The target is an SRPBCC family protein from Bacteroidota.

Target sequence: MNFIADNISLDVSKESIDNFFKDINALKLIMPAGVEQWQAEGDKCSFFIKNLGNLKMKRSFDIPVSEYAYRSTADSKVDFTLLFHFNENGQNKSTGYFELQAQVNPFMKMMLERPVTNFVNLLTQNLHNHFKNKCFSF

Starting minibinder sequence: MSTPELRRAVREAVEYAIQYSDLGRALELARSLLRYVRENAERLTEEQKEALRSGAMELLRYVLAKSANQ

The predicted pose of the binder on its target:
């Protein structure tokens, strides 16, 4: 099942996005308030969110729909993929949003749908704020 | 969904809610399980209805126990 954030104007270059996603610790900068137990090593991270639980994931480059992808690690209780979608429309015109895909049964979906949707919306909004506050693209 | 698959799915959701969700979310899941029984009664076996009701009751007992200790 897919939990998709609202699309937000970013108006940054692809290079800026690529540089942001190079280091998995950059995700910590855009996490919602209340994320706990952040840990990162190499291309893996883990953290805890109330109402979502422990999320453990690794940067992945083998997911065709987005080069900005993170797949749940084998020790995660939920099998999920976090994706960032980036679209350019002319010079310095761009948009983006996060999506979370999860393999969940119908009753897990009932419980997780709103918290996951809120999470991906906040990630997308916080990414927007992150680039808005940098005030440069060079 | 077979009865064993449904029992497993309900158990997973109930256990996840108890471990990670606040009491309001756990209560909402209980309510949703009971609504699912009502809305799908014609398609569910009695064993499946009981699995759903049992999961909802477990959540309700959990919420009551936690509220009494608050």
């Amino acid at each position: 099942m897919n939990f998709i954030a609202d699309n937000i104007s970013l108006d940054v270059s692809k290079e800026s996005i690529d540089n942001f996603f190079k280091d998995i610790n950059a995700l910590k900068l855009i996490m919602p308030a209340g994320v706990e137990q952040w840990q990162a090593e190499g291309d893996k991270c883990s953290f805890f969110i109330k109402n979502l639980g422990n999320l453990k994931m690794k940067r992945s480059f083998d997911i065709p729909v987005s080069e900005y992808a993170y797949r749940s690690t084998a020790d995660s209780k939920v099998d999920f993929t976090l994706l960032f979608h980036f679209n350019e429309n002319g010079q310095n015109k761009s948009t983006g949003y996060f999506e979370l895909q999860a393999q969940v049964n119908p009753f897990m979906k009932m419980m997780l749908e709103r918290p996951v949707t809120n999470f991906v919306n906040l990630l997308t909004q916080n990414l927007h704020n992150h680039f808005k506050n940098k005030c440069f693209s060079f | 969904m077979s009865t064993p698959e449904l029992r497993r799915a309900v158990r997973e959701a109930v256990e996840y809610a108890i471990q990670y969700s606040d009491l309001g979310r756990a209560l909402e899941l209980a309510r949703s399980l009971l609504r699912y029984v009502r809305e799908n009664a014609e398609r569910l076996t009695e064993e499946q209805k009981e699995a759903l009701r049992s999961g909802a009751m477990e959540l309700l007992r959990y919420v009551l126990a936690k509220s009494a200790n608050q």

All structures and binding outcomes here are computational predictions, and none has been measured in an experiment.

Problem: With the starting design as the reference, what does Tyr16Ala + Tyr20Pro in binder helix 1 do?

Solution: The mutant scores far below the reference. Tyr16 hydrogen-bonds to the target's Leu52 backbone and nestles against Leu52, Val78, Met108, Met111 and Leu112; alanine only grazes the methionines. Tyr20 rests on target Phe48 and Gly53 and pairs backbones with Asn51. Proline, which lacks a backbone NH, holds no lasting contact, and the binder shifts position.

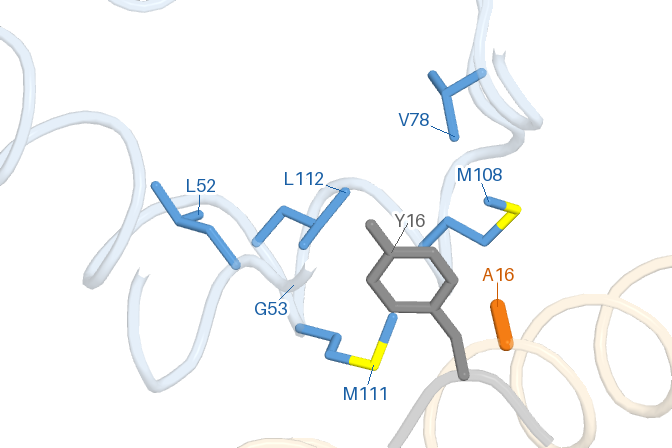
Tyr16Ala near target Leu52, Val78 and Met111, with the old side chain gray, the new one orange and target residues blue. The close-ups each come from a single predicted structure, whose polar contacts are dashed; the text counts only contacts that most of the models share.

Problem: How does Leu6Val + Ala13Arg, also in helix 1, compare?

Solution: It is far less likely to bind, by the model. Both original residues touch target Phe107, and Ala13 also meets Met108. The mutant cannot be placed reliably, perhaps because a long, charged arginine suits this tight, nonpolar spot poorly.

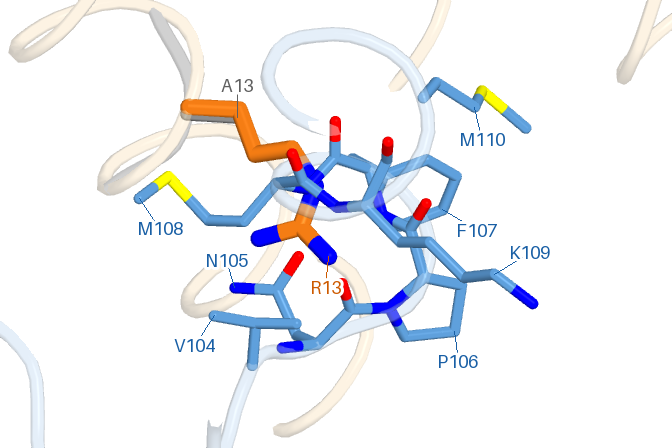
Ala13Arg overlaid on the reference pose, near target Phe107 and Met108.

Problem: What follows from Leu6Phe + Tyr16Ser + Asp22Asn + Leu29Phe?

Solution: The set is expected to hurt. Phe6 stays on target Phe107, and Phe29 in helix 2 reaches Met110 as well as Met111. However, Ser16 retains only target Met108, and Asn22, in the loop after helix 1, drops the side-chain hydrogen bond to target Asn51. These losses probably outweigh the extra packing.

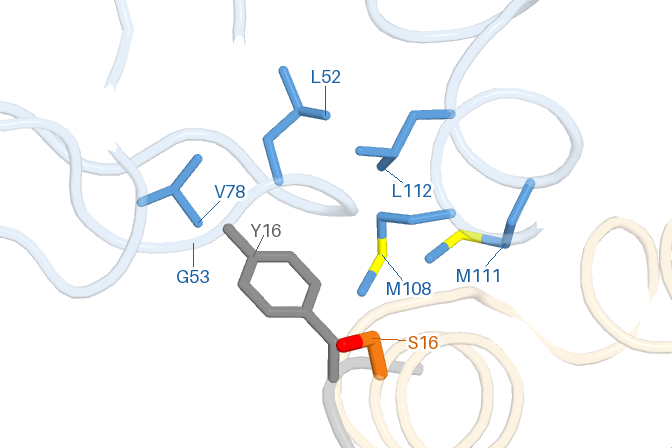
Tyr16Ser near target Leu52, Val78, Met108 and Met111.

Problem: How does Tyr20Gln + Leu29Val fare?

Solution: It is far inferior by the score, with no dependable binding pose. Removing the ring that lies on target Phe48 and shortening the side chain against Met111 may weaken two nonpolar contacts at once.

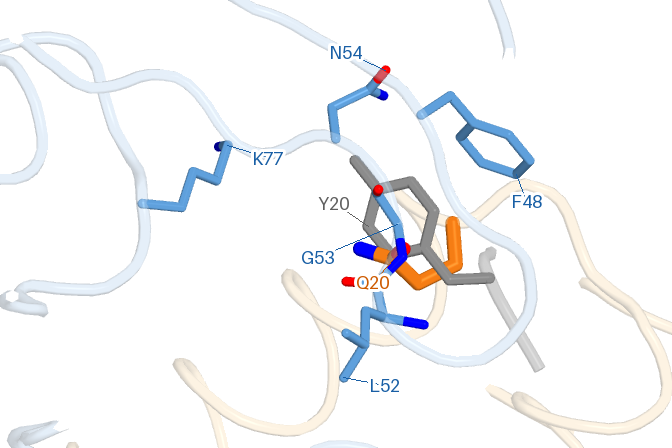
Tyr20Gln near target Phe48, Gly53 and Asn54.

Problem: What is the effect of Ala17Arg + Tyr20Arg + Asp22Tyr + Leu33Met?

Solution: The combination is predicted to be very harmful, and its placement is uncertain. Arginines replace residues facing target Met111 and Phe48, the aspartate bonded to Asn51 disappears, and helix 2 changes beside Phe107. Charge against nonpolar surfaces is one plausible cause.

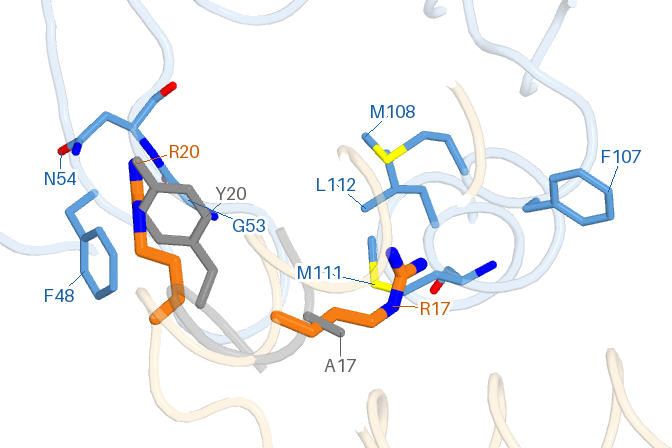
Tyr20Arg and Ala17Arg overlaid on the reference pose, near target Phe48 and Met111.

Problem: Where does Met1Tyr + Val10Ser + Glu12Asp + Asp22Gln land?

Solution: It scores far below the reference and yields no trustworthy complex. The original residues meet target Pro106, Phe107, Asn105 and Asn51, respectively. Polar serine in helix 1 may be a poor partner for Phe107, but no single mutation can be blamed.

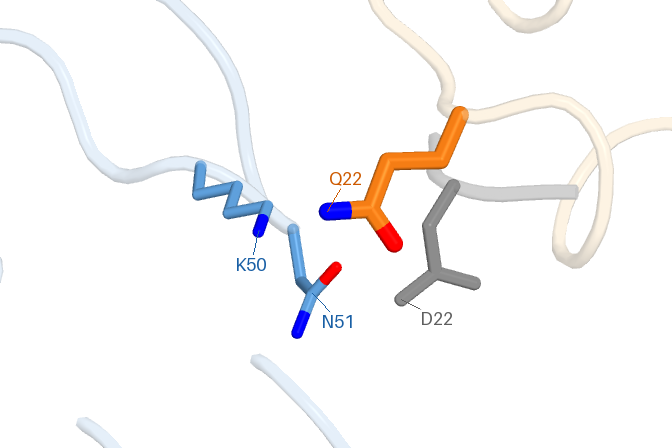
Asp22Gln beside target Lys50 and Asn51.

Problem: What does Leu6Phe + Leu29Phe do by itself?

Solution: This mutant is superior by the score and becomes the reference. Phe6 keeps target Phe107, while Phe29 spreads from Met111 onto Phe107 and Met110. Aromatic rings pair well with methionine and with each other, which may offset a few contacts lost elsewhere. The earlier setback with this pair therefore points to Tyr16Ser, Asp22Asn or both.

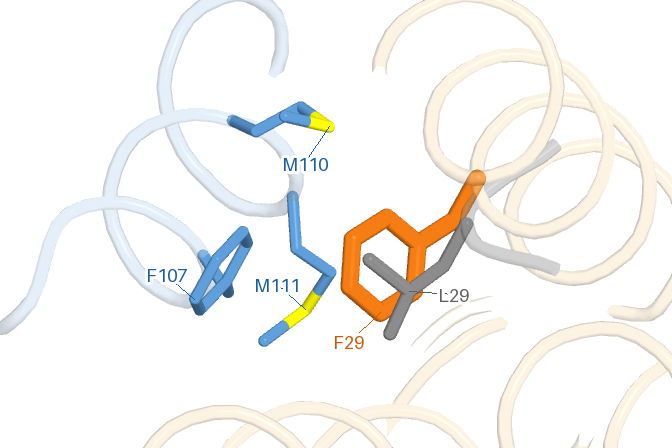
Leu29Phe near target Phe107, Met110 and Met111.

Problem: How does Tyr16Phe + Tyr20Phe compare with this reference?

Solution: The model makes it less likely to bind. Both rings stay packed, but position 16 loses target Val78 and the hydrogen bond to the Leu52 backbone, and position 20 loses a hydrogen bond to target Lys77. At least one tyrosine hydroxyl seems to matter.

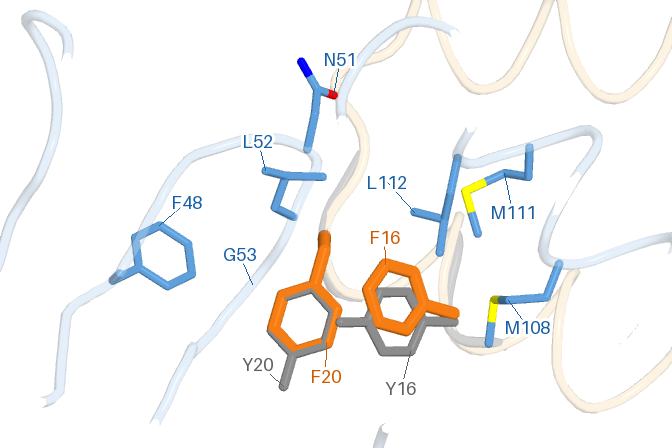
Tyr16Phe and Tyr20Phe near target Phe48, Leu52 and Met111.

Problem: What happens with Ala9Gly + Ser21Ala + Arg25Tyr + Leu52Val in the binder?

Solution: The set is expected to help, and all four mutations enter the reference. In helix 2, Arg25 sits close to the like charge of target Arg114. Tyr25 instead packs against Arg114 and Met111, keeping the contacts with Asn51 and Pro115 and the hydrogen bond to the Met111 backbone. Gly9 gives up a backbone hydrogen bond to target Asn105, loop residue 21 remains marginal, and binder Val52 in helix 3 still meets Phe107. Relieved repulsion and broader packing are likely explanations, though Arg25Tyr is not tested alone.

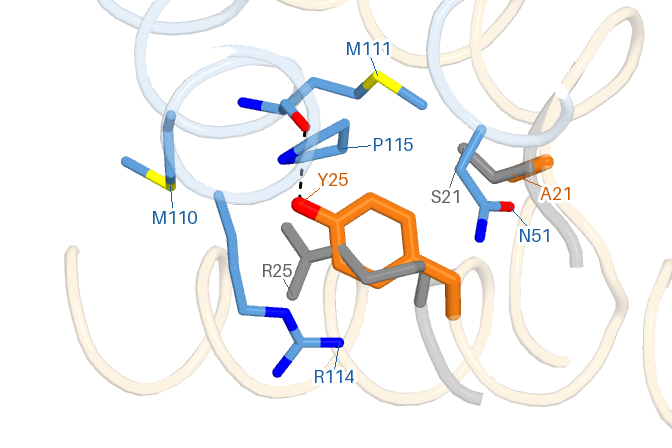
Arg25Tyr and Ser21Ala near target Asn51, Met111 and Arg114.

Problem: What is the result of Tyr20Leu + Asp22Glu?

Solution: The pair is predicted to be harmful. Glu22 keeps its bonds to target Asn51 and adds a salt bridge to Lys50. Leu20, however, holds only Gly53, losing Phe48 and hydrogen bonds to Asn51 and Asn54. The salt bridge apparently cannot compensate.

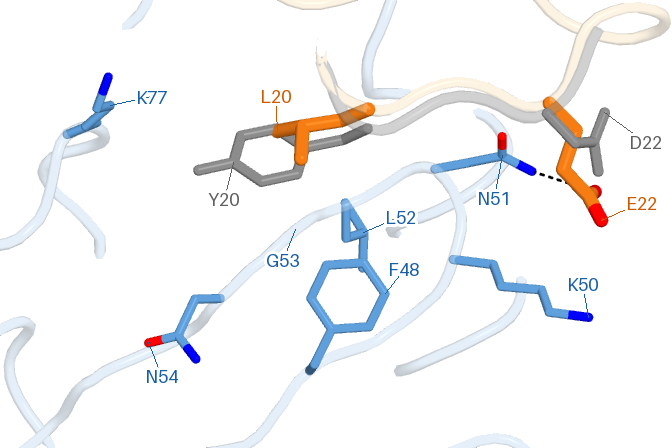
Tyr20Leu and Asp22Glu near target Phe48, Lys50 and Asn51.

Problem: How does Gly9Ile + Val10Asn + Tyr16Lys + Leu33Trp perform?

Solution: It is far less likely to bind, by the model, which settles on no convincing pose. Lysine brings charge into the mostly nonpolar site of Tyr16, near target Lys77. The other mutations add bulk or polarity around target Phe107, and any could contribute.

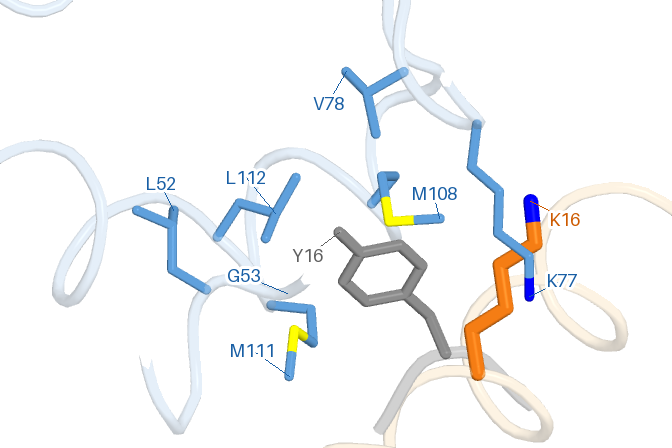
Tyr16Lys overlaid on the reference pose, near target Leu52, Lys77 and Met108.

Problem: What does Phe6Ile + Glu12Asp in helix 1 change?

Solution: The pair is predicted to be harmless but no improvement, so the reference stays. Ile6 still lies against target Phe107. The shorter Asp12 loses the hydrogen bond to target Asn105, suggesting that this bond is dispensable.

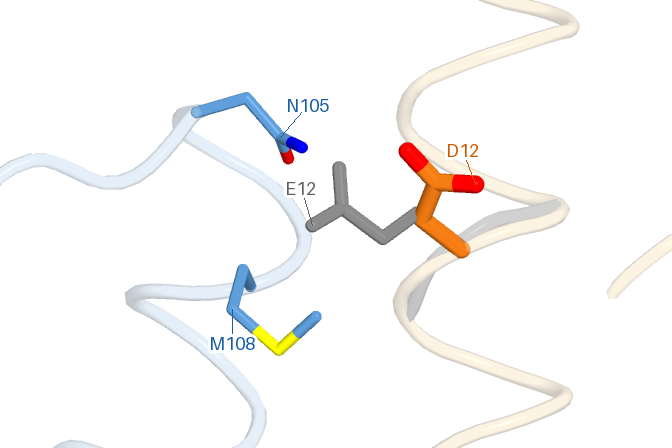
Glu12Asp near target Asn105 and Met108.

Problem: How does Val10Ile + Tyr16Phe + Ala17Val + Leu33Phe score?

Solution: It falls far below the reference. The enlarged side chains keep their target partners, Phe107 and Met111, but Phe16 loses Lys77, Val78 and the bond to the Leu52 backbone. Binder Tyr20 and Asp22 also lose hydrogen bonds. Added bulk may disturb the fit, compounding the missing hydroxyl.

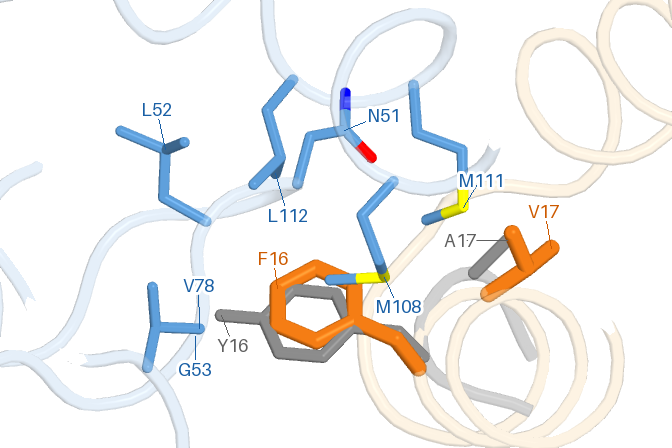
Tyr16Phe and Ala17Val near target Leu52, Val78 and Met111.

Problem: What comes of Glu12Leu + Tyr20Gln?

Solution: It is expected to hurt greatly. Leu12 cannot hydrogen-bond to target Asn105. Gln20 trades all the tyrosine's contacts for a bond to the target's Gly53 backbone, and binder Asp22 loses its backbone bond to Asn51. Since the Asn105 bond seemed dispensable earlier, position 20 is the stronger suspect.

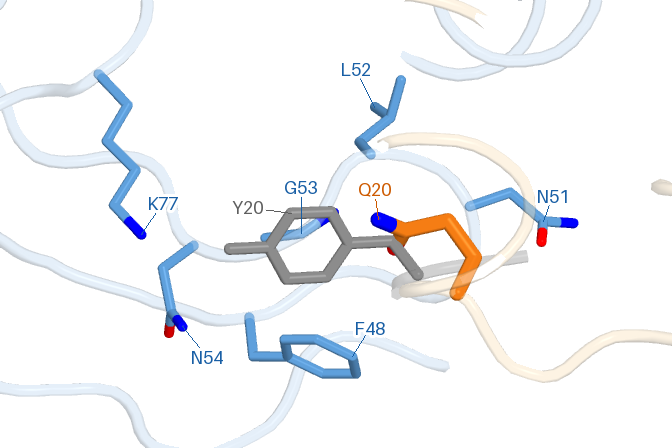
Tyr20Gln near target Phe48, Asn51 and Gly53.

Problem: What does Val10Phe + Tyr25Trp do?

Solution: The mutant is inferior by the score. Both larger side chains keep the same target partners, and binder Tyr20 loses its hydrogen bond to Asn54. These contacts do not clearly explain the drop.

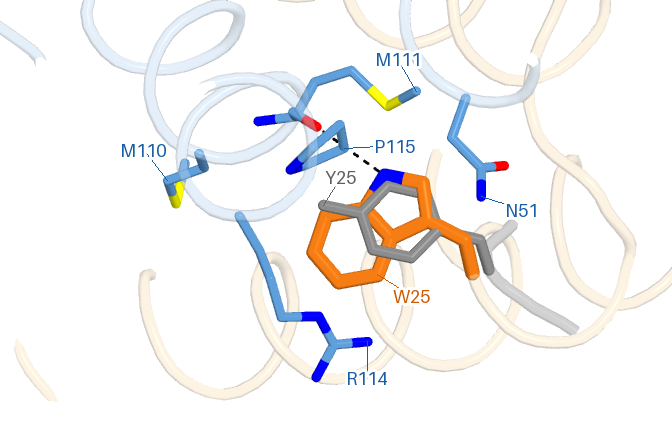
Tyr25Trp near target Asn51, Met111, Arg114 and Pro115.

Problem: How does Asp22Phe + Tyr25Phe + Ser32Met + Leu33Lys compare?

Solution: It is predicted to be very harmful, leaving no reliable pose. The side chains at 22 and 25 can no longer hydrogen-bond to target Asn51 and Met111. In helix 2, methionine adds bulk by target Met110 and lysine puts charge by Phe107. Their separate effects are unknown.

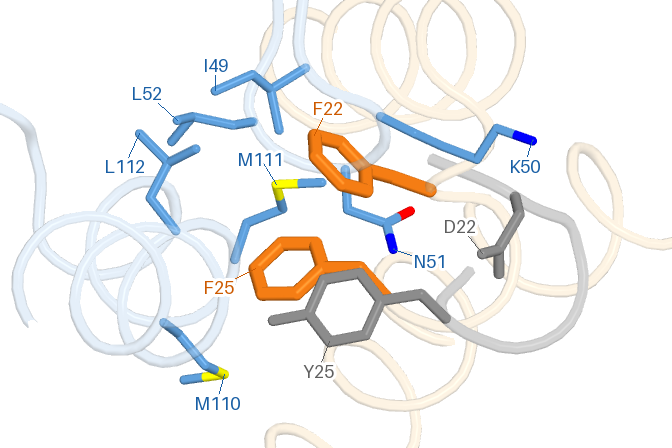
Tyr25Phe and Asp22Phe overlaid on the reference pose, near target Lys50, Asn51 and Met111.

The best design carries Leu6Phe + Ala9Gly + Ser21Ala + Arg25Tyr + Leu29Phe + Leu52Val. It scores far above the start, and its interface is predicted with confidence.

Final sequence: MSTPEFRRGVREAVEYAIQYADLGYALEFARSLLRYVRENAERLTEEQKEAVRSGAMELLRYVLAKSANQ

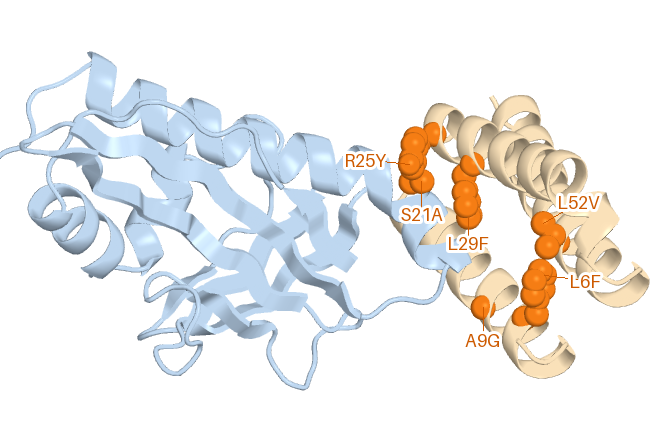
The final complex, with the target pale blue, the binder pale orange and side chains that differ from the start as orange spheres.

The predictions favor a binder that covers target Phe107, Met110 and Met111 with nonpolar side chains. In the best design, these include phenylalanine at binder position 29, phenylalanine at 6 (where isoleucine appears tolerated), Val10, Leu33, Tyr36 and Val52, with small alanines at 13 and 17. Tyrosines at 16, 20 and 25 combine packing with hydrogen bonds, and acidic Asp22 and Glu28 face target Asn51 and Arg114, respectively.

The predictions disfavor replacing Tyr16 or Tyr20, since every mutant that does so scores lower. They also argue against polar or charged residues facing Phe107, extra bulk at 10, 13 or 17, and positive charge beside Arg114. Because the mutations come in groups, each preference remains an inference.